# Fitting a nanobody to a DeoR-like sensor domain

A phenylalanine stands out on this target, an aromatic ring among β-strand leucines and valines, in a site that also includes arginines and a C-terminal loop. The protein is a DeoR-like transcriptional repressor C-terminal sensor domain-containing protein. All structures and outcomes here are computed predictions, with nothing measured at the bench.

Target: MGPVADQAIAALHFDLLFLGVHGISVEAGLSTPNLAEAETNRRLVQSARRVVVVADHTKWGTVGLSSFASLGQVDTLVTDSGLPQEARAEVSEHLRRLVVAGEPAEL

Starting nanobody: EVQLVESGGGVVQPGGSLRLSCVASRISFSLPIMAWYRQTPGNQRDWLATIVSPVLIFYADSVKGRFTVSRDNAKNTVYLQMNSLRPEDTALYYCRDLLDDYWGQGTLVTVSS

Folding the sequences together gives this model.
């Protein structure tokens, strides 16, 4: 499984926001070390109907300088198979949907 | 609601190539996060690749370097180009919309001499 890119990604498709983040955690929500990026992301999140966060497993538990959204505003987190099962359980308690790329799927 | 239809499967000799297609039925579909899987009898569906954007694509180690995912937004289609096919690639191949969790019906690929 290749890594999810570290670069910030934002795309809007018919009220659906795809957003890359530097940090995601229960207490801080979505965060970034860049204040201008945080302001832009905050506005995008508020305008979108559905927010899909794309972040590799290393971003879980990471807190950047500025928080711009809570986990309650996130519809789906897409991450990689490097996220440990304990963390997946914690994520599932606070997010509507977790998608782990690189995992087998049951029928 | 999305309907996904895979096509392009068939019988091919080892070392050959096939290109699979996955067409989404919604006209306003902007190609959300799409993935390819394959399944052999009695096993789970194995993940092969996920495309999030033209520059963010993930591959399983077993197919990296041999398979390539691409998309054509104008046709609402995601492709799986399979090169250097081996007998162990014989499987039913599915596309999946990871965002809304829709699956296609699958297309059969058989690699045999």

Numbering runs sequentially along each chain, without an antibody scheme. At the start, binder I33 in CDR1 rests on that phenylalanine, target F18. In CDR3, L99 lies against target L16 and T76, while D100 forms a salt bridge with target R50. The nanobody's framework meets the target's terminal loop.

Every substitution is in the nanobody, and each trial is compared with the parent, the best design so far.

## 1. I33M/L99E/D101M

I33M/L99E/D101M ranks worse, so the starting design stays. No reliable pose emerges. Putting a charge where L99 meets target L16 could be costly, but the I33 contact with target F18 is also at stake.

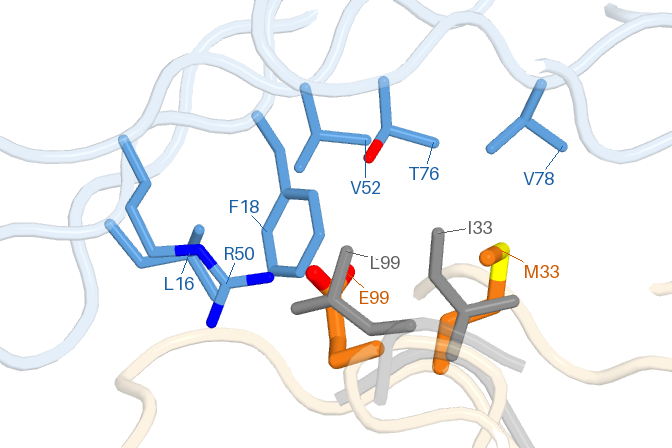
L99E and I33M laid onto the parent's pose near target L16, F18 and T76, with old side chains gray, new ones orange and target residues blue. Each close-up shows one of several predicted models, with close polar atoms joined by dashes; only those that persist from model to model count as bonds in the text.

## 2. S30Y/L56H/D100E

S30Y/L56H/D100E ranks better and becomes the parent. Position 30 shifts from target F14 to H13, and position 56 from target I9 to V54. The longer E100 keeps the salt bridge to target R50. Binder P32 gains target L16 and F18 while binder I33 leaves that ring, suggesting a broader resettling that no single substitution can claim.

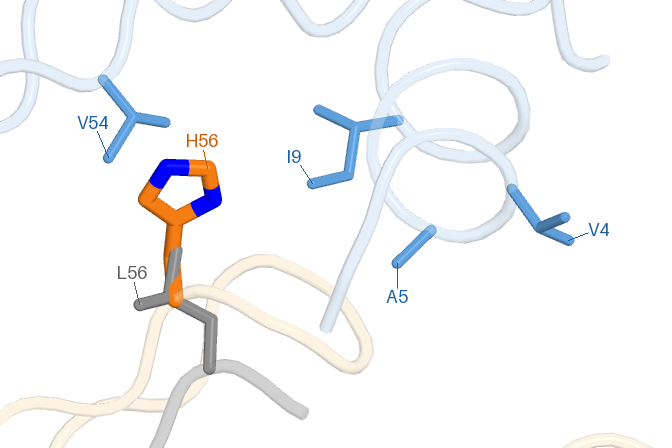
L56H with target V4, A5, I9 and V54.

## 3. Y30W/I33L/H56F

With Y30W/I33L/H56F the ranking is about the same, and the parent stays. W30 hydrogen-bonds to target H13 and reaches target F14, L33 settles against target V78, and F56 keeps target V54. Extra contact does not automatically improve a design.

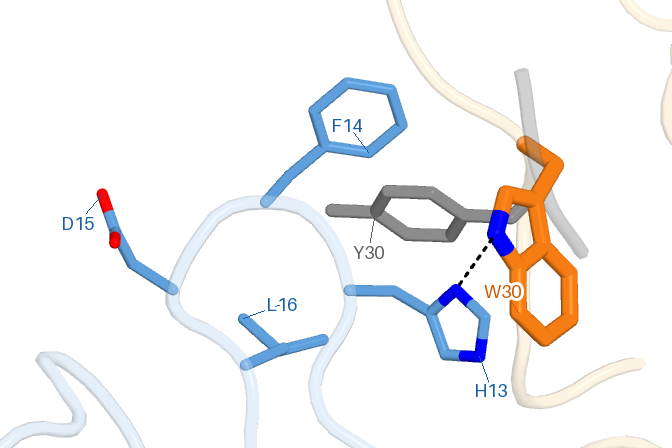
Y30W beside target H13, F14, D15 and L16.

## 4. L99D/E100D

L99D/E100D comes out roughly level and is not kept. The shorter D100 loses target R50, but D99 trades packing against target L16 for salt bridges to target R50 and R97. The new pairing may offset the losses. Evidently position 99 can tolerate an acid, which cautions against blaming L99E alone in trial 1.

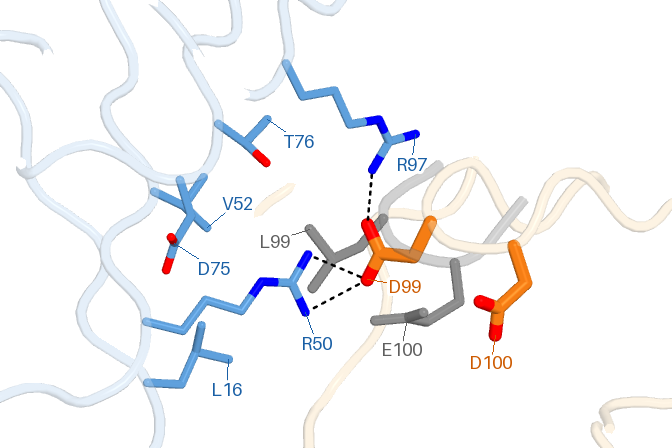
L99D and E100D with target L16, R50 and R97.

## 5. H56Y/F58L/L98F

H56Y/F58L/L98F makes little difference, leaving the parent in place. Y56 still meets target V54, and F98 still meets target V99. The smaller L58 gives up target V54 and only grazes target T79 and A101, with no evident net cost.

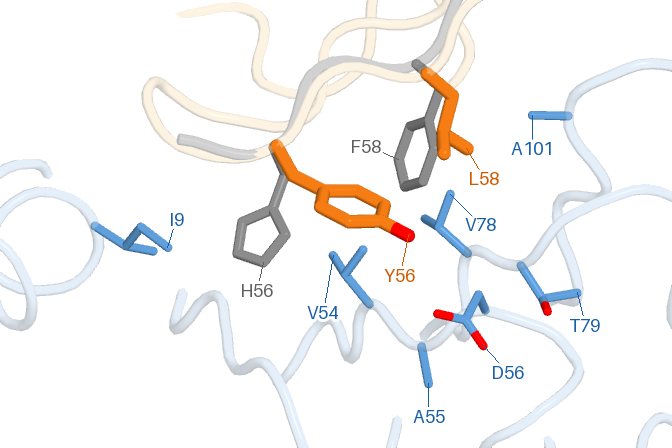
H56Y and F58L near target V54, T79 and A101.

## 6. P32Y/H56L/E100Y

The ranking hardly moves for P32Y/H56L/E100Y, which is set aside. Y32 adds a hydrogen bond to target H13, while L56 only brushes target V54. Y100 replaces the salt bridge to target R50 with a hydrogen bond, so a neutral polar partner seems acceptable in this combination.

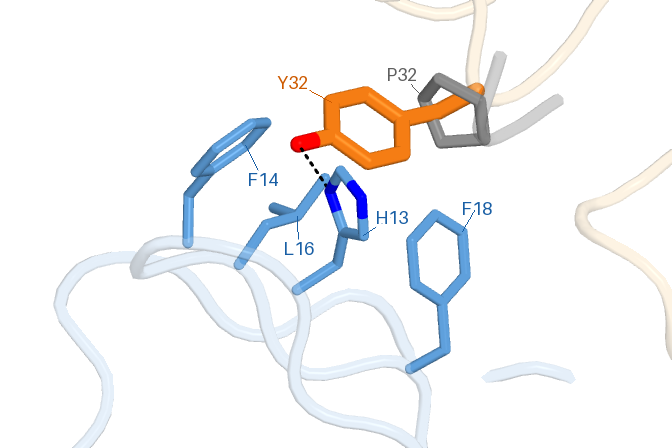
P32Y with target H13, F14, L16 and F18.

## 7. T50V/V52L/V55A

T50V/V52L/V55A ranks far worse and is discarded. The variant cannot be placed with confidence. Of these CDR2 residues, only V52 sits firmly against the target in the parent, at target V54. Leucine might crowd that spot, or the other substitutions might reshape the loop.

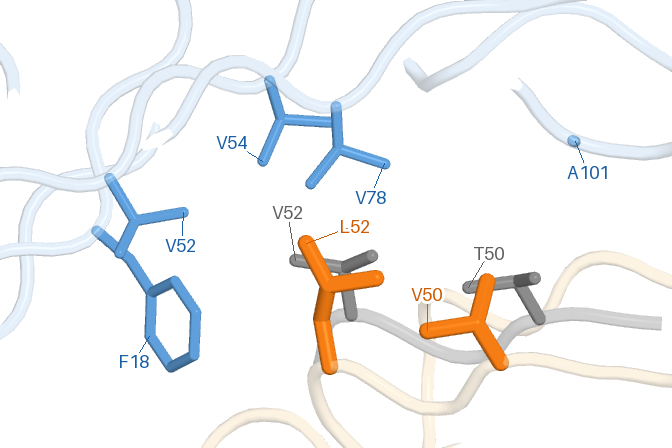
V52L and T50V laid onto the parent's pose near target F18, V54 and A101.

## 8. S53T/F58S

S53T/F58S ranks about even with the parent, which stays. Position 53 makes no lasting contact either way, and serine at 58 loses the ring's contacts with target V54 and A101. Binder I33 regains target F18 and binder R45 regains target L107, perhaps compensating.

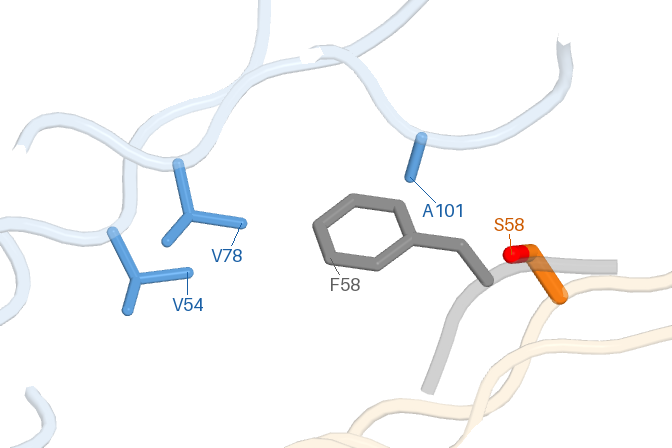
F58S with target V54, V78 and A101.

## 9. L31F/F58W/L98R

L31F/F58W/L98R ranks better, and all three carry forward. The broad indole of W58 spans target V78, D80 and A101. R98 keeps target V99 and adds a backbone hydrogen bond to target R97, while position 31 still lacks a stable contact. Binder I33 and T50 also close in on target V78 and A101, respectively. Wider coverage is a plausible explanation, though no substitution is isolated.

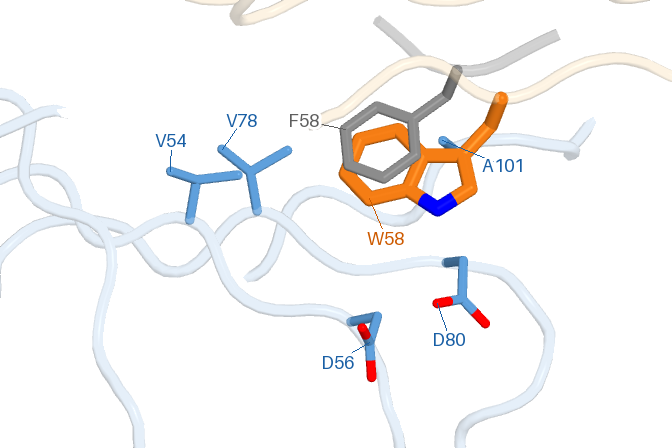
F58W among target V54, D56, V78, D80 and A101.

## 10. F31L/I33V/H56N

F31L/I33V/H56N leaves the ranking essentially unchanged and is not adopted. The shorter V33 only skims target F18 and V78, and L31 finds no steady partner. N56 keeps target V54, as phenylalanine and tyrosine do, so position 56 looks fairly tolerant.

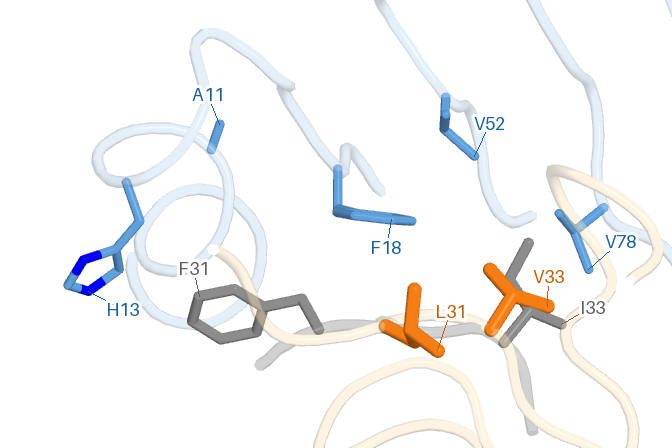
I33V and F31L with target A11, H13, F18 and V78.

## 11. F31L/P32S/D101E

A new parent comes from F31L/P32S/D101E, which ranks better. L31 now nestles against target A11, H13, L16 and F18. The same leucine makes no such contacts in trial 10, so replacing the rigid proline may let CDR1 turn it toward the target. Meanwhile E101, one methylene longer than aspartate, reaches target R97 for a new salt bridge. Either change could contribute.

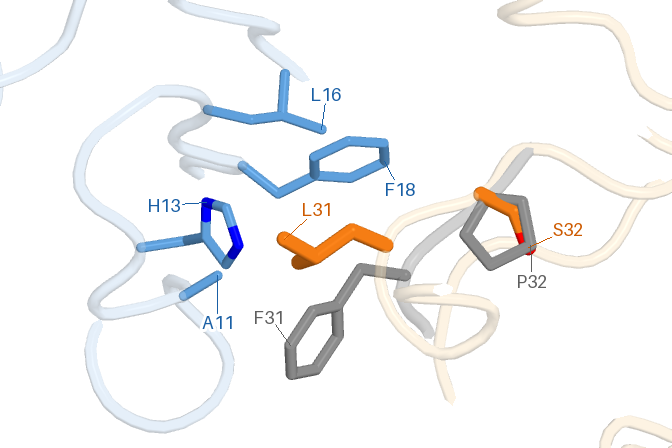
F31L and P32S beside target A11, H13, L16 and F18.

## 12. Y30D/V52R/R98K

Y30D/V52R/R98K ranks far worse, and the parent stands. Without a dependable pose, the reason is uncertain. V52R is the natural suspect, because it puts a long, charged side chain where valine touches hydrophobic target F18 and V54.

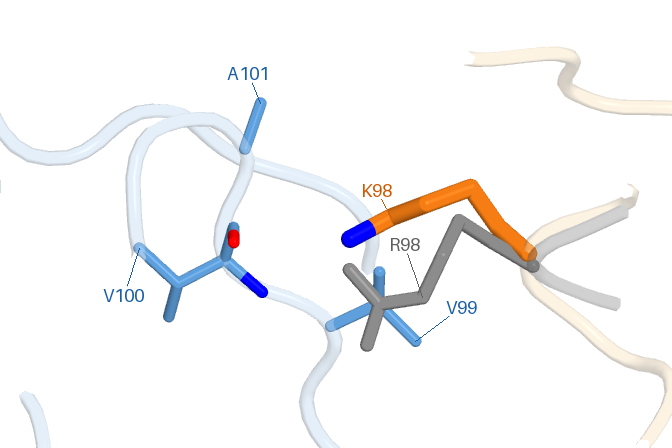
R98K laid onto the parent's pose near target V99, V100 and A101.

## 13. I33V/R98L/E101G

With I33V/R98L/E101G the design ranks much worse and is dropped. V33 retains target F18 and V78. However, L98 loses the backbone hydrogen bond to target R97, and G101 loses the salt bridge to it. Binder W58 also loses a hydrogen bond to target D80. These polar losses seem likelier causes than the smaller residue at 33.

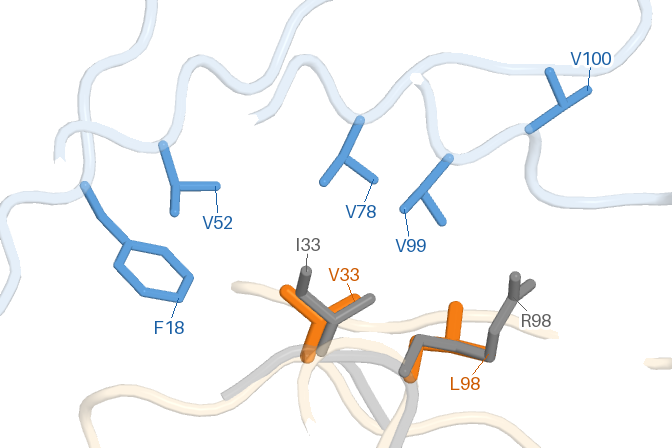
I33V and R98L with target F18, V78 and V99.

## 14. L31Y/W58N

L31Y/W58N ranks far worse and goes no further. Y31 holds target L16 and F18 but loses target A11 and H13. N58 gives up the whole tryptophan footprint on target D56, V78, D80 and A101. Since serine at 58 is tolerated in trial 8, any dependence on a large ring probably belongs to this later interface.

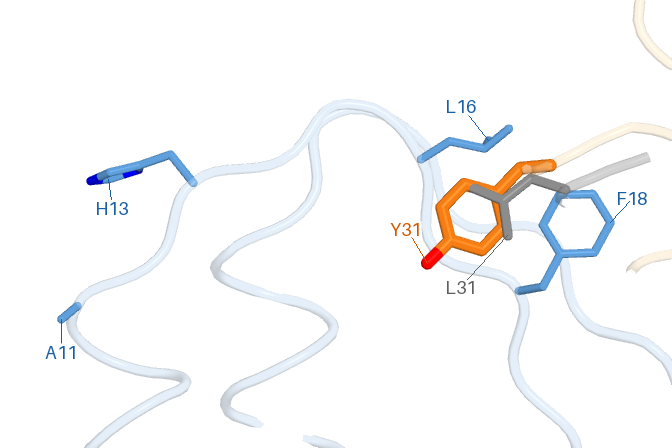
L31Y with target A11, H13, L16 and F18.

## 15. F29L/Y30G

F29L/Y30G ranks better and takes over as parent. Neither position has a steady target contact before or after, so the contacts do not explain the gain. An effect on CDR1 shape is possible, given glycine's backbone freedom.

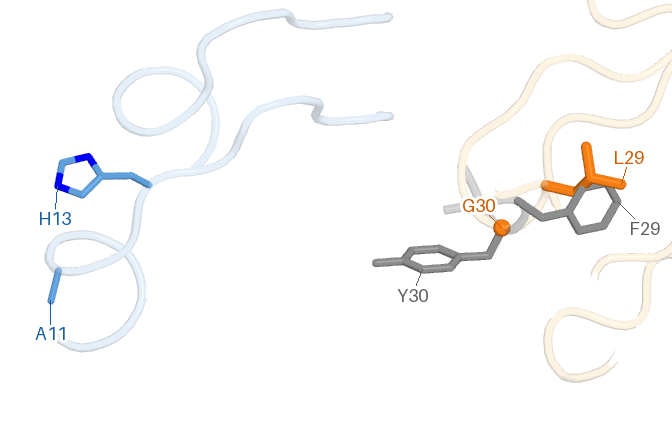
Y30G and F29L near target A11 and H13.

## 16. H56I/R98L/E101D

For H56I/R98L/E101D the ranking is far worse, so the parent remains. I56 loses target V54, L98 loses the backbone hydrogen bond to target R97, and D101 no longer pairs with that arginine. Aspartate keeps the charge but apparently lacks the reach. As in trial 13, positions 98 and 101 change together, so their effects cannot be separated.

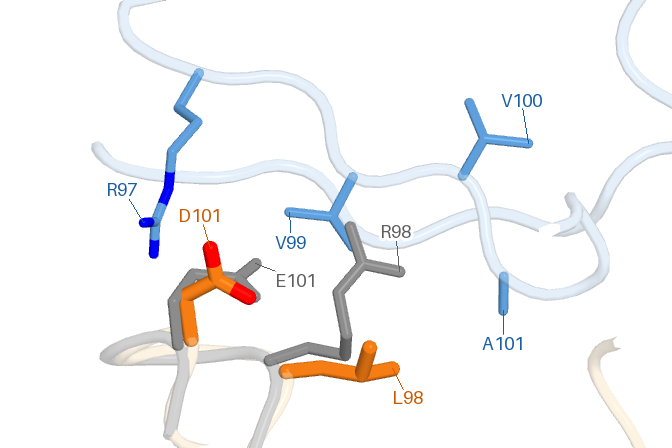
R98L and E101D with target R97, V99, V100 and A101.

## 17. T50A/L99V

T50A/L99V ranks much worse and is not kept. A50 loses target A101. V99 keeps target F18 and adds target L16, but its backbone hydrogen bond moves from target R97 to R50. Binder V52 also leaves target F18. Shortening these side chains may disturb how CDR2 and CDR3 sit.

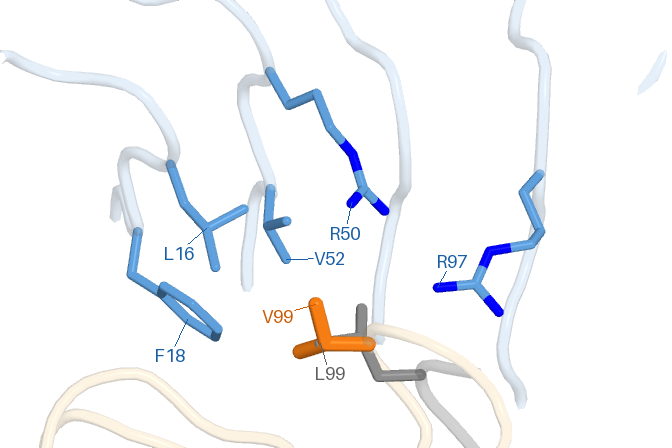
L99V among target L16, F18, R50, V52 and R97.

## What this target wants

The best design overall comes from trial 15 and carries F29L/S30G/P32S/L56H/F58W/L98R/D100E/D101E. It ranks far better than the start, with a confidently predicted interface.

Final nanobody: EVQLVESGGGVVQPGGSLRLSCVASRISLGLSIMAWYRQTPGNQRDWLATIVSPVHIWYADSVKGRFTVSRDNAKNTVYLQMNSLRPEDTALYYCRDRLEEYWGQGTLVTVSS

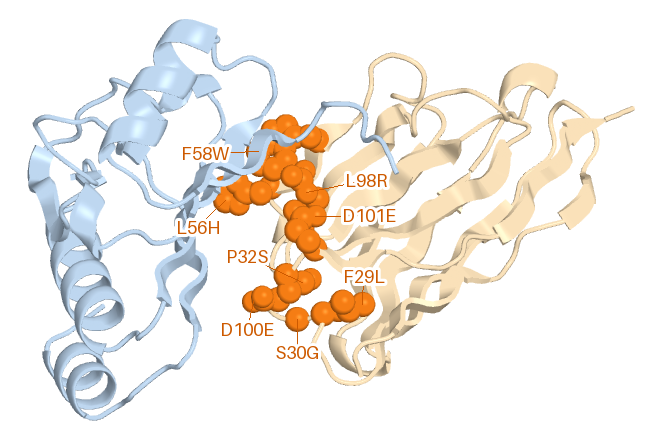
The final complex, with the target pale blue, the binder pale orange and side chains that differ from the start as orange spheres.

The predictions favor aliphatic side chains around target F18, supplied by binder L31, I33, V52 and L99. They also favor a broad aromatic at binder 58, covering target V78, D80 and A101, with binder T50 alongside. Framework Y37, Q44, R45, W47 and W103 hold the target's terminal loop, though none is tested by substitution.

In CDR3, the favored arrangement pairs E100 with target R50 and E101 with target R97. Binder R98 makes a backbone hydrogen bond to target R97 despite their like charges. In CDR1, the best design has small residues flanking L31, while added aromatic contacts with target H13 in trials 3 and 6 bring no net gain.

Combinations that enlarge or charge binder position 52, shorten 50 and 99 together, replace L31 and W58 together, or remove both R98 and E101 all rank far worse. Each warning rests on grouped substitutions, so the predictions favor preserving these features as a set.